Designing a minibinder against a halobacterial acetyltransferase

The starting design is a 64-residue minibinder that rests its first and third helices against the target, a GNAT family acetyltransferase from Halobacteria. All structures here are computational predictions, and every outcome is calculated from the modelled interface rather than measured.

Target sequence: MEITLASTGQVDDVTELWIELARGQRSHGSHILPEENRSTARDAVLRHTVADELAVAVVDRTVVGFVMFTVETGEYRQDRTRGLIRNIYVRPDDRNEGIGTALLEAAESELADRDADCVTLEAMADNDAARRFYRRHGYEPHRVAFEKSTESDTL

Starting binder sequence: SKVNPKKGIQLADFLYKEGKISKKDRIEGKKVFRAMKRGEKPVATPSAMKVMDPYFQLVALNQQ

The two are predicted to dock like this:
């Protein structure tokens, strides 16, 4: 297993993994359409790749996982410089082999080297496996997003 | 912003394979990033800008 910053030659491989991630997130209530966002996702993967903000896990010359991260910017001044992990994914057949931990630690190391004081990420509320994984790595809930339907039962 | 010349060189190949720049644009773009890698003053021809402009735009967009 090798963890490296992505090259532009890996953009399409990472985009396929992004689609897999988005599909899995649907079962947890994500509103993000997978295939319909392929072009948008590919653009984001390219941007993060060129900016050195995307790392890949490679096993036997196959990209089996990735992490996208950035130093957070915003309109309000804050008392911390925050690193953001946008996505982290390992394909199912390669899970439970420490790949997710290696990707997470690589992103955290890159963000710390870029003066991030803390690292933030989001998980779907009912994705218990992801939430347990992050808790094991020292993450605690910081902000909660709530959603309520505006649709009435008119049928 | 910190320039990574290796990524600029990779981007030239990527844009060429996408059909977005010419072979001349790819060659001139790589020359600029190779000069930066060597610590030399790059020559920004119109063809080289076809790679340089997207490079800096992508980096800037990712910081938003």
């Amino acid at each position: 297993m090798e963890i490296t910053l992505a090259s532009t030659g890996q953009v399409d491989d990472v985009t396929e993994l992004w689609i897999e991630l988005a599909r899995g997130q649907r079962s947890h209530g994500s509103h993000i359409l997978p295939e319909e966002n392929r072009s948008t996702a590919r653009d984001a993967v390219l941007r993060h790749t060129v900016a050195d903000e995307l790392a890949v896990a490679v096993v036997d010359r196959t990209v089996v996982g990735f992490v996208m991260f950035t130093v957070e910017t915003g309109e309000y001044r804050q008392d911390r410089t925050r690193g953001l992990i946008r996505n982290i994914y390992v394909r199912p057949d390669d899970r439970n082999e420490g790949i997710g931990t290696a990707l997470l630690e690589a992103a955290e190391s890159e963000l710390a080297d870029r003066d991030a004081d803390c690292v933030t990420l989001e998980a779907m509320a009912d994705n218990d496996a992801a939430r347990r994984f992050y808790r094991r790595h020292g993450y605690e809930p910081h902000r909660v997003a709530f959603e309520k339907s505006t649709e009435s039962d008119t049928l | 912003s910190k320039v990574n010349p290796k990524k600029g060189i990779q981007l030239a190949d990527f844009l060429y394979k996408e059909g977005k720049i010419s072979k001349k644009d790819r060659i001139e773009g790589k020359k600029v990033f190779r000069a930066m890698k060597r610590g030399e003053k790059p020559v920004a021809t119109p063809s080289a800008m076809k790679v340089m402009d997207p490079y800096f735009q992508l980096v800037a967009l990712n910081q938003q």

The binder's first helix runs past target Asp52, Thr8 and Arg42, while its third lies across the target helix bearing Leu46, Arg47 and Val50. Each trial mutates the incumbent, the best binder so far, and is compared with it.

What does K7V+Q10E+Y55L do? Binder Lys7 forms a salt bridge with target Asp52 and hydrogen bonds to the Ala6 and Thr49 backbones. Binder Gln10 meets target Ser7 and Thr8, while binder Lys7 and Tyr55 both touch target Val50.

Prediction: Binding is expected to weaken sharply, and no reliable pose emerges. Losing the lysine's polar bonds may contribute, but the mutations are not separated.

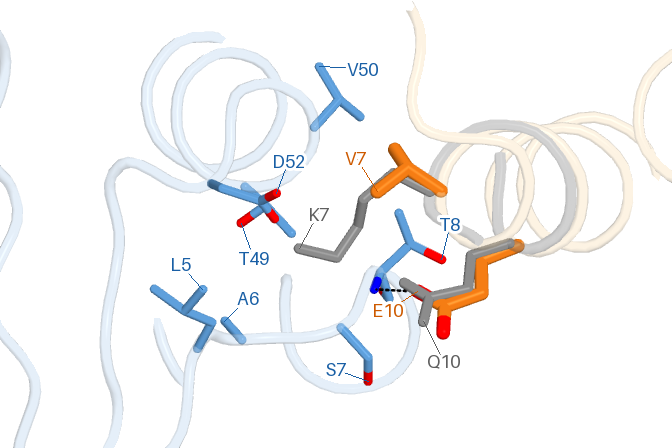
K7V+Q10E near target Ala6, Thr8, Thr49 and Asp52, with old side chains gray, new ones orange and target residues blue. Throughout, dashed lines are the polar contacts of just the one model drawn; the text goes by what most predictions agree on, which may be fewer bonds.

How does Q63K fare? Binder Gln63 hydrogen bonds through its backbone to target Thr73.

Prediction: Modelled binding stays about the same, so the incumbent remains. Lysine keeps the bond, as one might expect of a backbone contact.

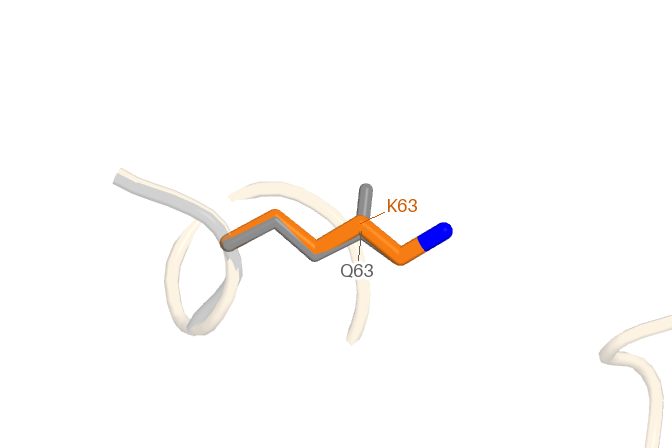
Q63K, with no target residue close enough to be drawn.

What about V59K? Binder Val59, in the third helix, only grazes target Val50 and Ala51.

Prediction: Little change in binding is predicted, and the mutation is set aside. Lysine rests more fully against both residues, but binder Lys7 loses its contact with target Val50, perhaps offsetting the gain.

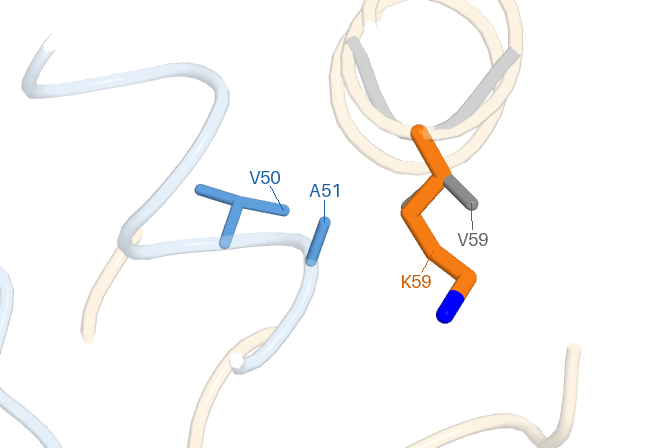
V59K beside target Val50 and Ala51.

What follows from F14S+E18L+Y55R? Binder Phe14 sits among target Thr8, Val11, Arg42 and Leu46. Binder Glu18 pairs with target Arg42, and binder Tyr55 touches target Val50.

Prediction: The set is predicted to weaken binding greatly, leaving the binder's placement uncertain. Removing two aromatic rings and a salt bridge together plausibly strips away too much support.

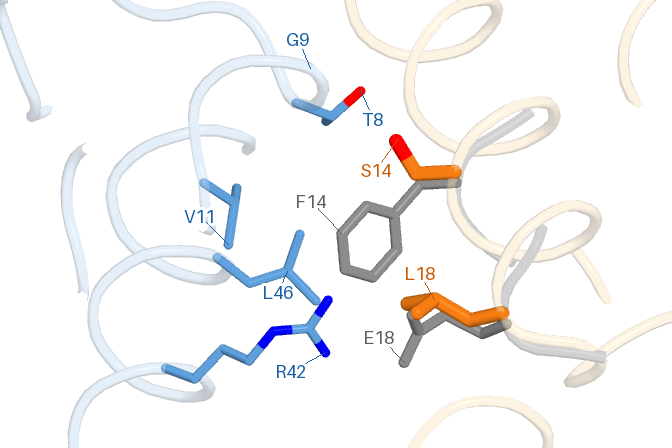
F14S+E18L overlaid on the incumbent's pose, near target Thr8, Val11, Arg42 and Leu46.

What happens with L58M? Binder Leu58, in the third helix, lies against target Leu46, Arg47 and Val50.

Prediction: This mutation is predicted to strengthen binding and is carried forward. Methionine keeps the same partners, and its flexibility may let neighbours settle. Binder Leu11 now touches target Val50, and binder Val59 meets target Ala51. Binder Asn62 gains a hydrogen bond to the target Arg47 backbone, while losing one to His48 and its contact with Ala51.

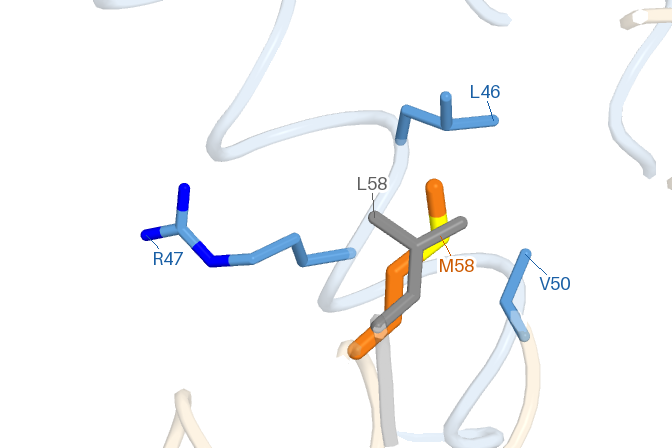
L58M beside target Leu46, Arg47 and Val50.

How does F14A+V59W+N62Y compare? Binder Phe14 covers the patch around target Val11, and binder Val59 touches target Ala51. Binder Asn62 hydrogen bonds to target Arg47, Glu53 and Arg86.

Prediction: Computed binding weakens severely, with no dependable pose. Lost nonpolar contact, broken hydrogen bonds or crowding by the new rings could each contribute.

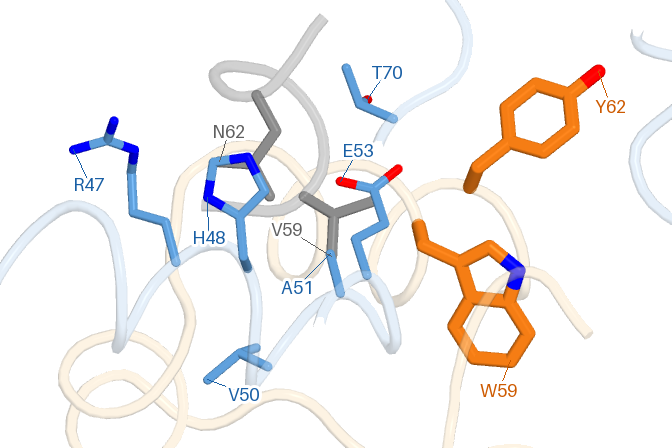
V59W+N62Y overlaid on the incumbent's pose, near target Arg47, His48, Ala51 and Glu53.

What does K7Y do alone? Binder Lys7 links target Asp52 with the Ala6 and Thr49 backbones and leans on Val50.

Prediction: Binding is predicted to weaken greatly, and the binder cannot be placed reliably. Tyrosine probably cannot replace an ammonium group that supplies both positive charge and several hydrogen bond donors.

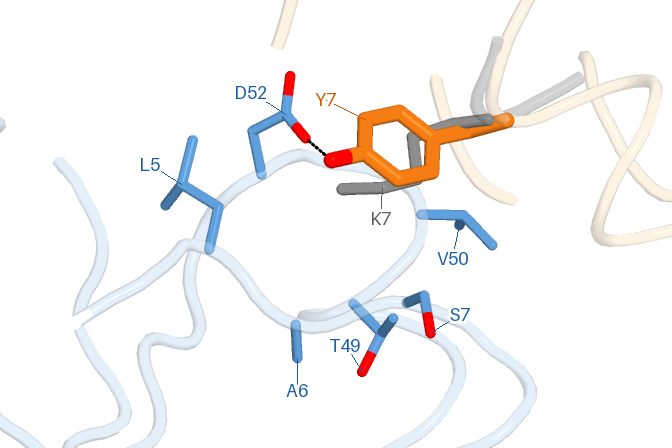
K7Y near target Ala6, Thr49, Val50 and Asp52.

And E18F+Y55E? Binder Glu18 balances the charge of target Arg42, while binder Tyr55 rests on target Val50.

Prediction: Modelled binding becomes far weaker, without a trustworthy pose. Phenylalanine cannot form the salt bridge, and glutamate is a poor match for valine, so either could be responsible.

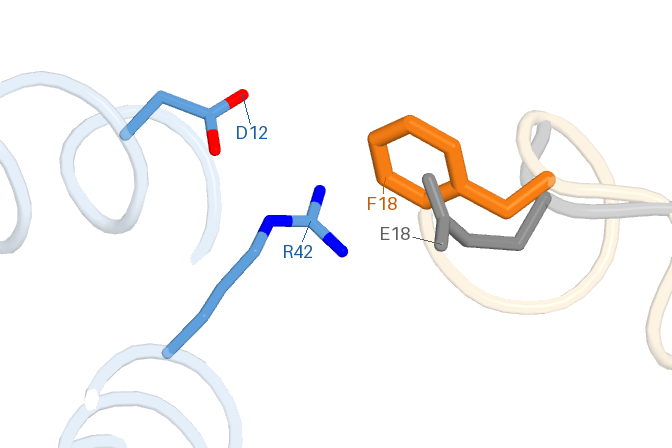
E18F overlaid on the incumbent's pose, near target Asp12 and Arg42.

What comes of F14W+M58L+Q63K? Binder Phe14 and Met58 occupy patches that share target Leu46. Binder Gln63 touches target Thr73, with their backbones hydrogen bonded.

Prediction: The combination is predicted to weaken binding. Tryptophan and leucine keep their predecessors' partners, and lysine retains a bond to target Thr73. However, binder Leu11 leaves target Val50, and binder Asn62 loses bonds to target Arg86 and the Arg47 backbone. Undoing L58M may explain part of this.

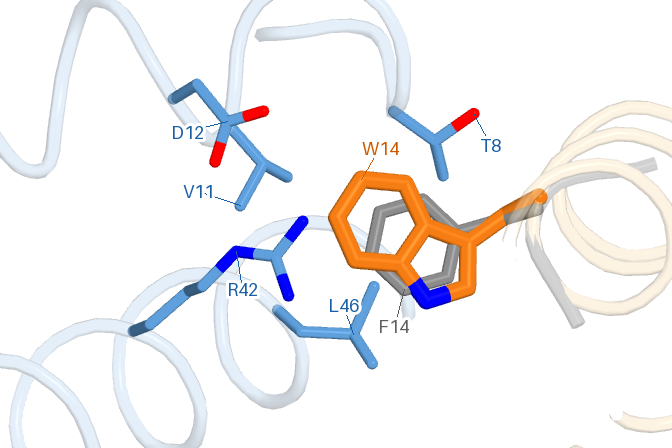
F14W among target Thr8, Val11, Arg42 and Leu46.

What is the effect of F14M? The ring of binder Phe14 contacts target Thr8, Val11, Arg42 and Leu46.

Prediction: Binding is expected to weaken sharply. Methionine reaches only target Leu46, binder Gln10 loses a hydrogen bond to target Thr8, and binder Leu11 leaves target Val50. The patch seems to need a broad ring beyond mere hydrophobicity.

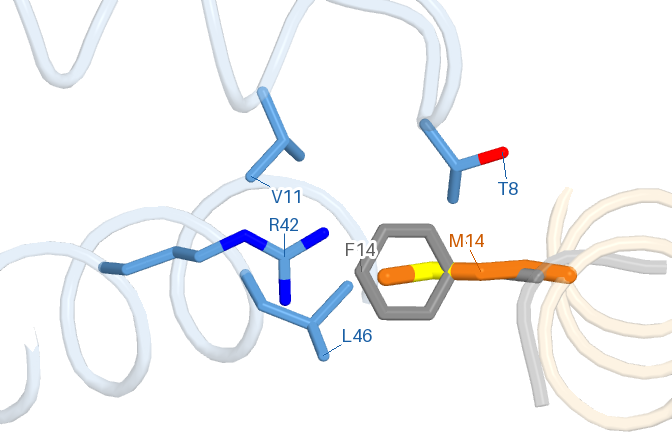
F14M near target Thr8, Val11, Arg42 and Leu46.

How does E18N+M58L+Q63K fare? Binder Glu18 pairs with target Arg42, binder Met58 meets target Leu46, Arg47 and Val50, and binder Gln63 contacts target Thr73.

Prediction: Computed binding weakens greatly. Asparagine offers target Arg42 only a hydrogen bond, and several neighbouring contacts disappear, although binder Lys63 gains a salt bridge to target Glu53. The same two companion mutations cost less alongside F14W, which suggests that the charge of binder Glu18 matters.

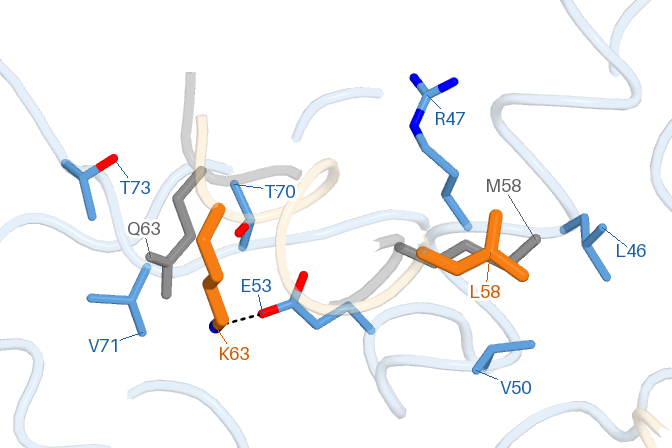
M58L+Q63K near target Leu46, Arg47, Val50, Glu53 and Thr73.

What about S47N+Q63K? Binder Ser47, in the third helix, has no persistent target contact, while binder Gln63 touches and hydrogen bonds to target Thr73.

Prediction: The pair is predicted to strengthen binding, and both mutations enter the incumbent. Binder Asn47 finds no regular partner, and binder Lys63 still touches and bonds to target Thr73. These contacts do not explain the gain.

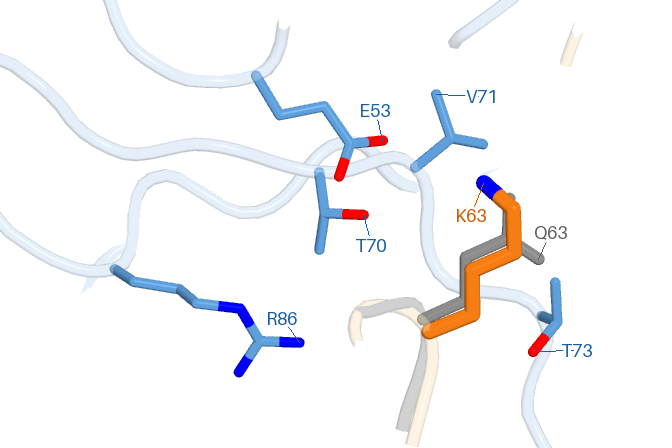
Q63K near target Glu53, Thr73 and Arg86.

What does Q10S+M58Q do? Binder Gln10 lies against target Ser7 and Thr8, bonding to the latter's backbone. Binder Met58 covers target Leu46, Arg47 and Val50.

Prediction: Much weaker binding is predicted, with the pose unresolved. Serine may be too short, or glutamine too polar for a largely nonpolar patch.

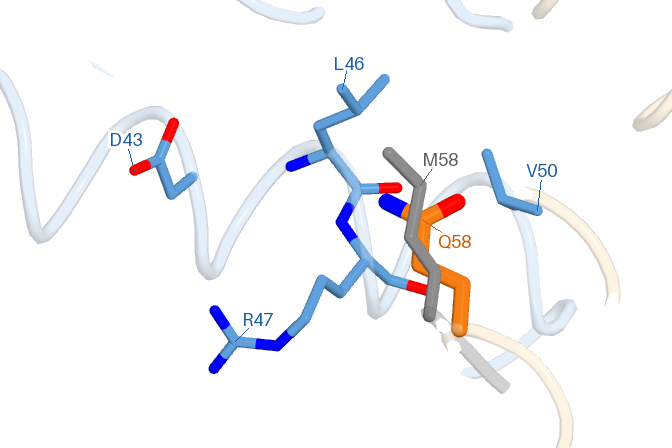
M58Q overlaid on the incumbent's pose, near target Leu46, Arg47 and Val50.

How does F14V+Q64Y compare? In this incumbent, binder Phe14 touches target Thr8, Val11 and Leu46, and the backbone of the binder's terminal Gln64 bonds to target Arg86.

Prediction: Modelled binding weakens severely. Valine misses target Val11, tyrosine touches target Thr73 without bonding to Arg86, and binder Leu11 leaves target Leu46. Losing the phenylalanine ring is a likely cause given F14M, though it is not isolated here.

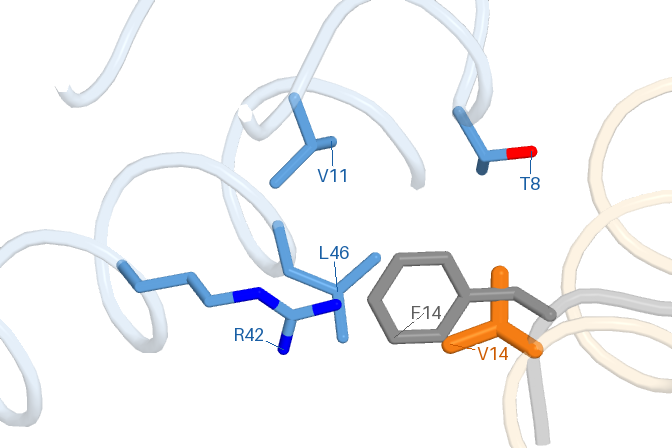
F14V near target Thr8, Val11, Arg42 and Leu46.

What follows from V32A+D53I+V59K? Binder Val32 and Asp53, in the second and third helices, make no lasting target contact. Binder Val59 touches target Ala51.

Prediction: Together they are predicted to strengthen binding, and all three are kept. Binder Ala32 and Ile53 gain no partners, binder Lys59 still meets target Ala51, and binder Lys63 now bonds backbone to backbone with target Thr73 but loses its packing there. The cause of the gain is unclear.

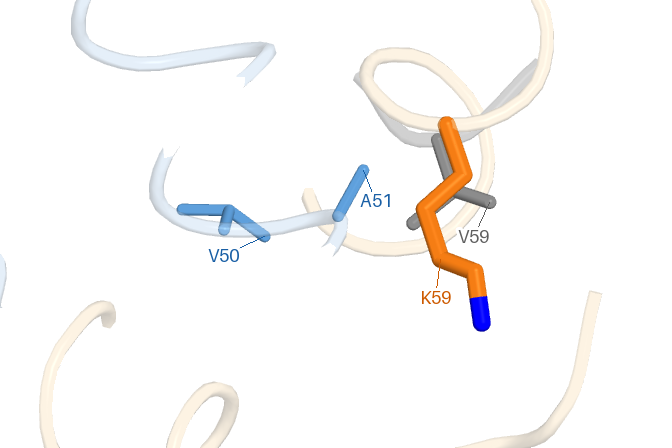
V59K next to target Val50 and Ala51.

What happens with L61A? Binder Leu61, in the third helix, leans on target Arg47.

Prediction: Predicted binding is essentially unchanged, and the incumbent stands. Alanine hardly reaches the arginine, while binder Gln10 and Lys63 regain contacts with target Thr8 and Thr73, respectively. The leucine contact appears dispensable or readily offset.

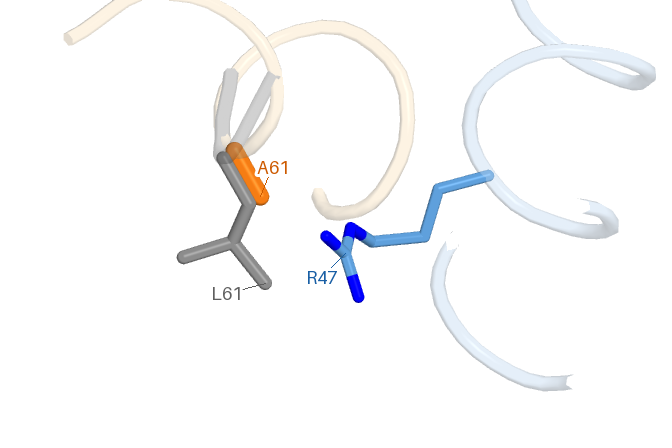
L61A beside target Arg47.

And M58Q+N62D? Binder Met58 rests on target Leu46, Arg47 and Val50. Binder Asn62 touches target His48 and hydrogen bonds to Arg47, Glu53 and Arg86.

Prediction: Binding is expected to weaken greatly, and no credible pose results. Aspartate lacks the amide's hydrogen bond donor and may repel target Glu53, but M58Q, also present in an earlier large loss, could be responsible.

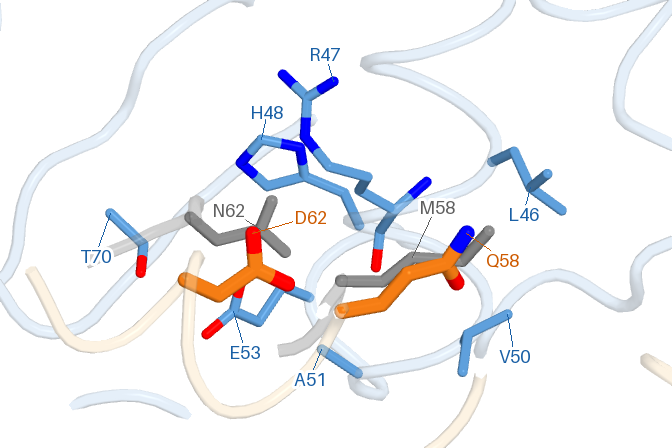
M58Q+N62D near target Leu46, Arg47, His48, Val50 and Glu53.

The best design overall carries V32A+S47N+D53I+L58M+V59K+Q63K. It is predicted to bind far more strongly than the start, with a confidently modelled interface.

Final binder sequence: SKVNPKKGIQLADFLYKEGKISKKDRIEGKKAFRAMKRGEKPVATPNAMKVMIPYFQMKALNKQ

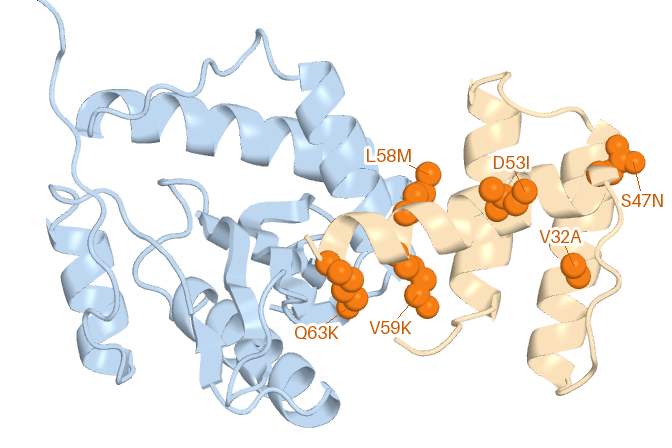
The final complex, with the target pale blue, the binder pale orange and side chains that differ from the start as orange spheres.

Against this target, the predictions favor a nonpolar centre flanked by matched polar groups. Single mutations give the clearest guidance: lysine at binder position 7 for target Asp52 and nearby backbone, phenylalanine at 14 for the patch around target Val11 and Leu46, and methionine over leucine at 58 against target Leu46, Arg47 and Val50. Binder Leu11 adds to this centre.

Combined mutations suggest, less firmly, keeping binder Glu18 opposite target Arg42, binder Tyr55 on target Val50, and the hydrogen bonding amides of binder Gln10 and Asn62. Binder positions 59 and 63 accept lysine, and 61 accepts alanine. The predictions favor avoiding smaller side chains at binder position 14, loss of charge at 7 or 18 and, tentatively, a polar side chain at 58.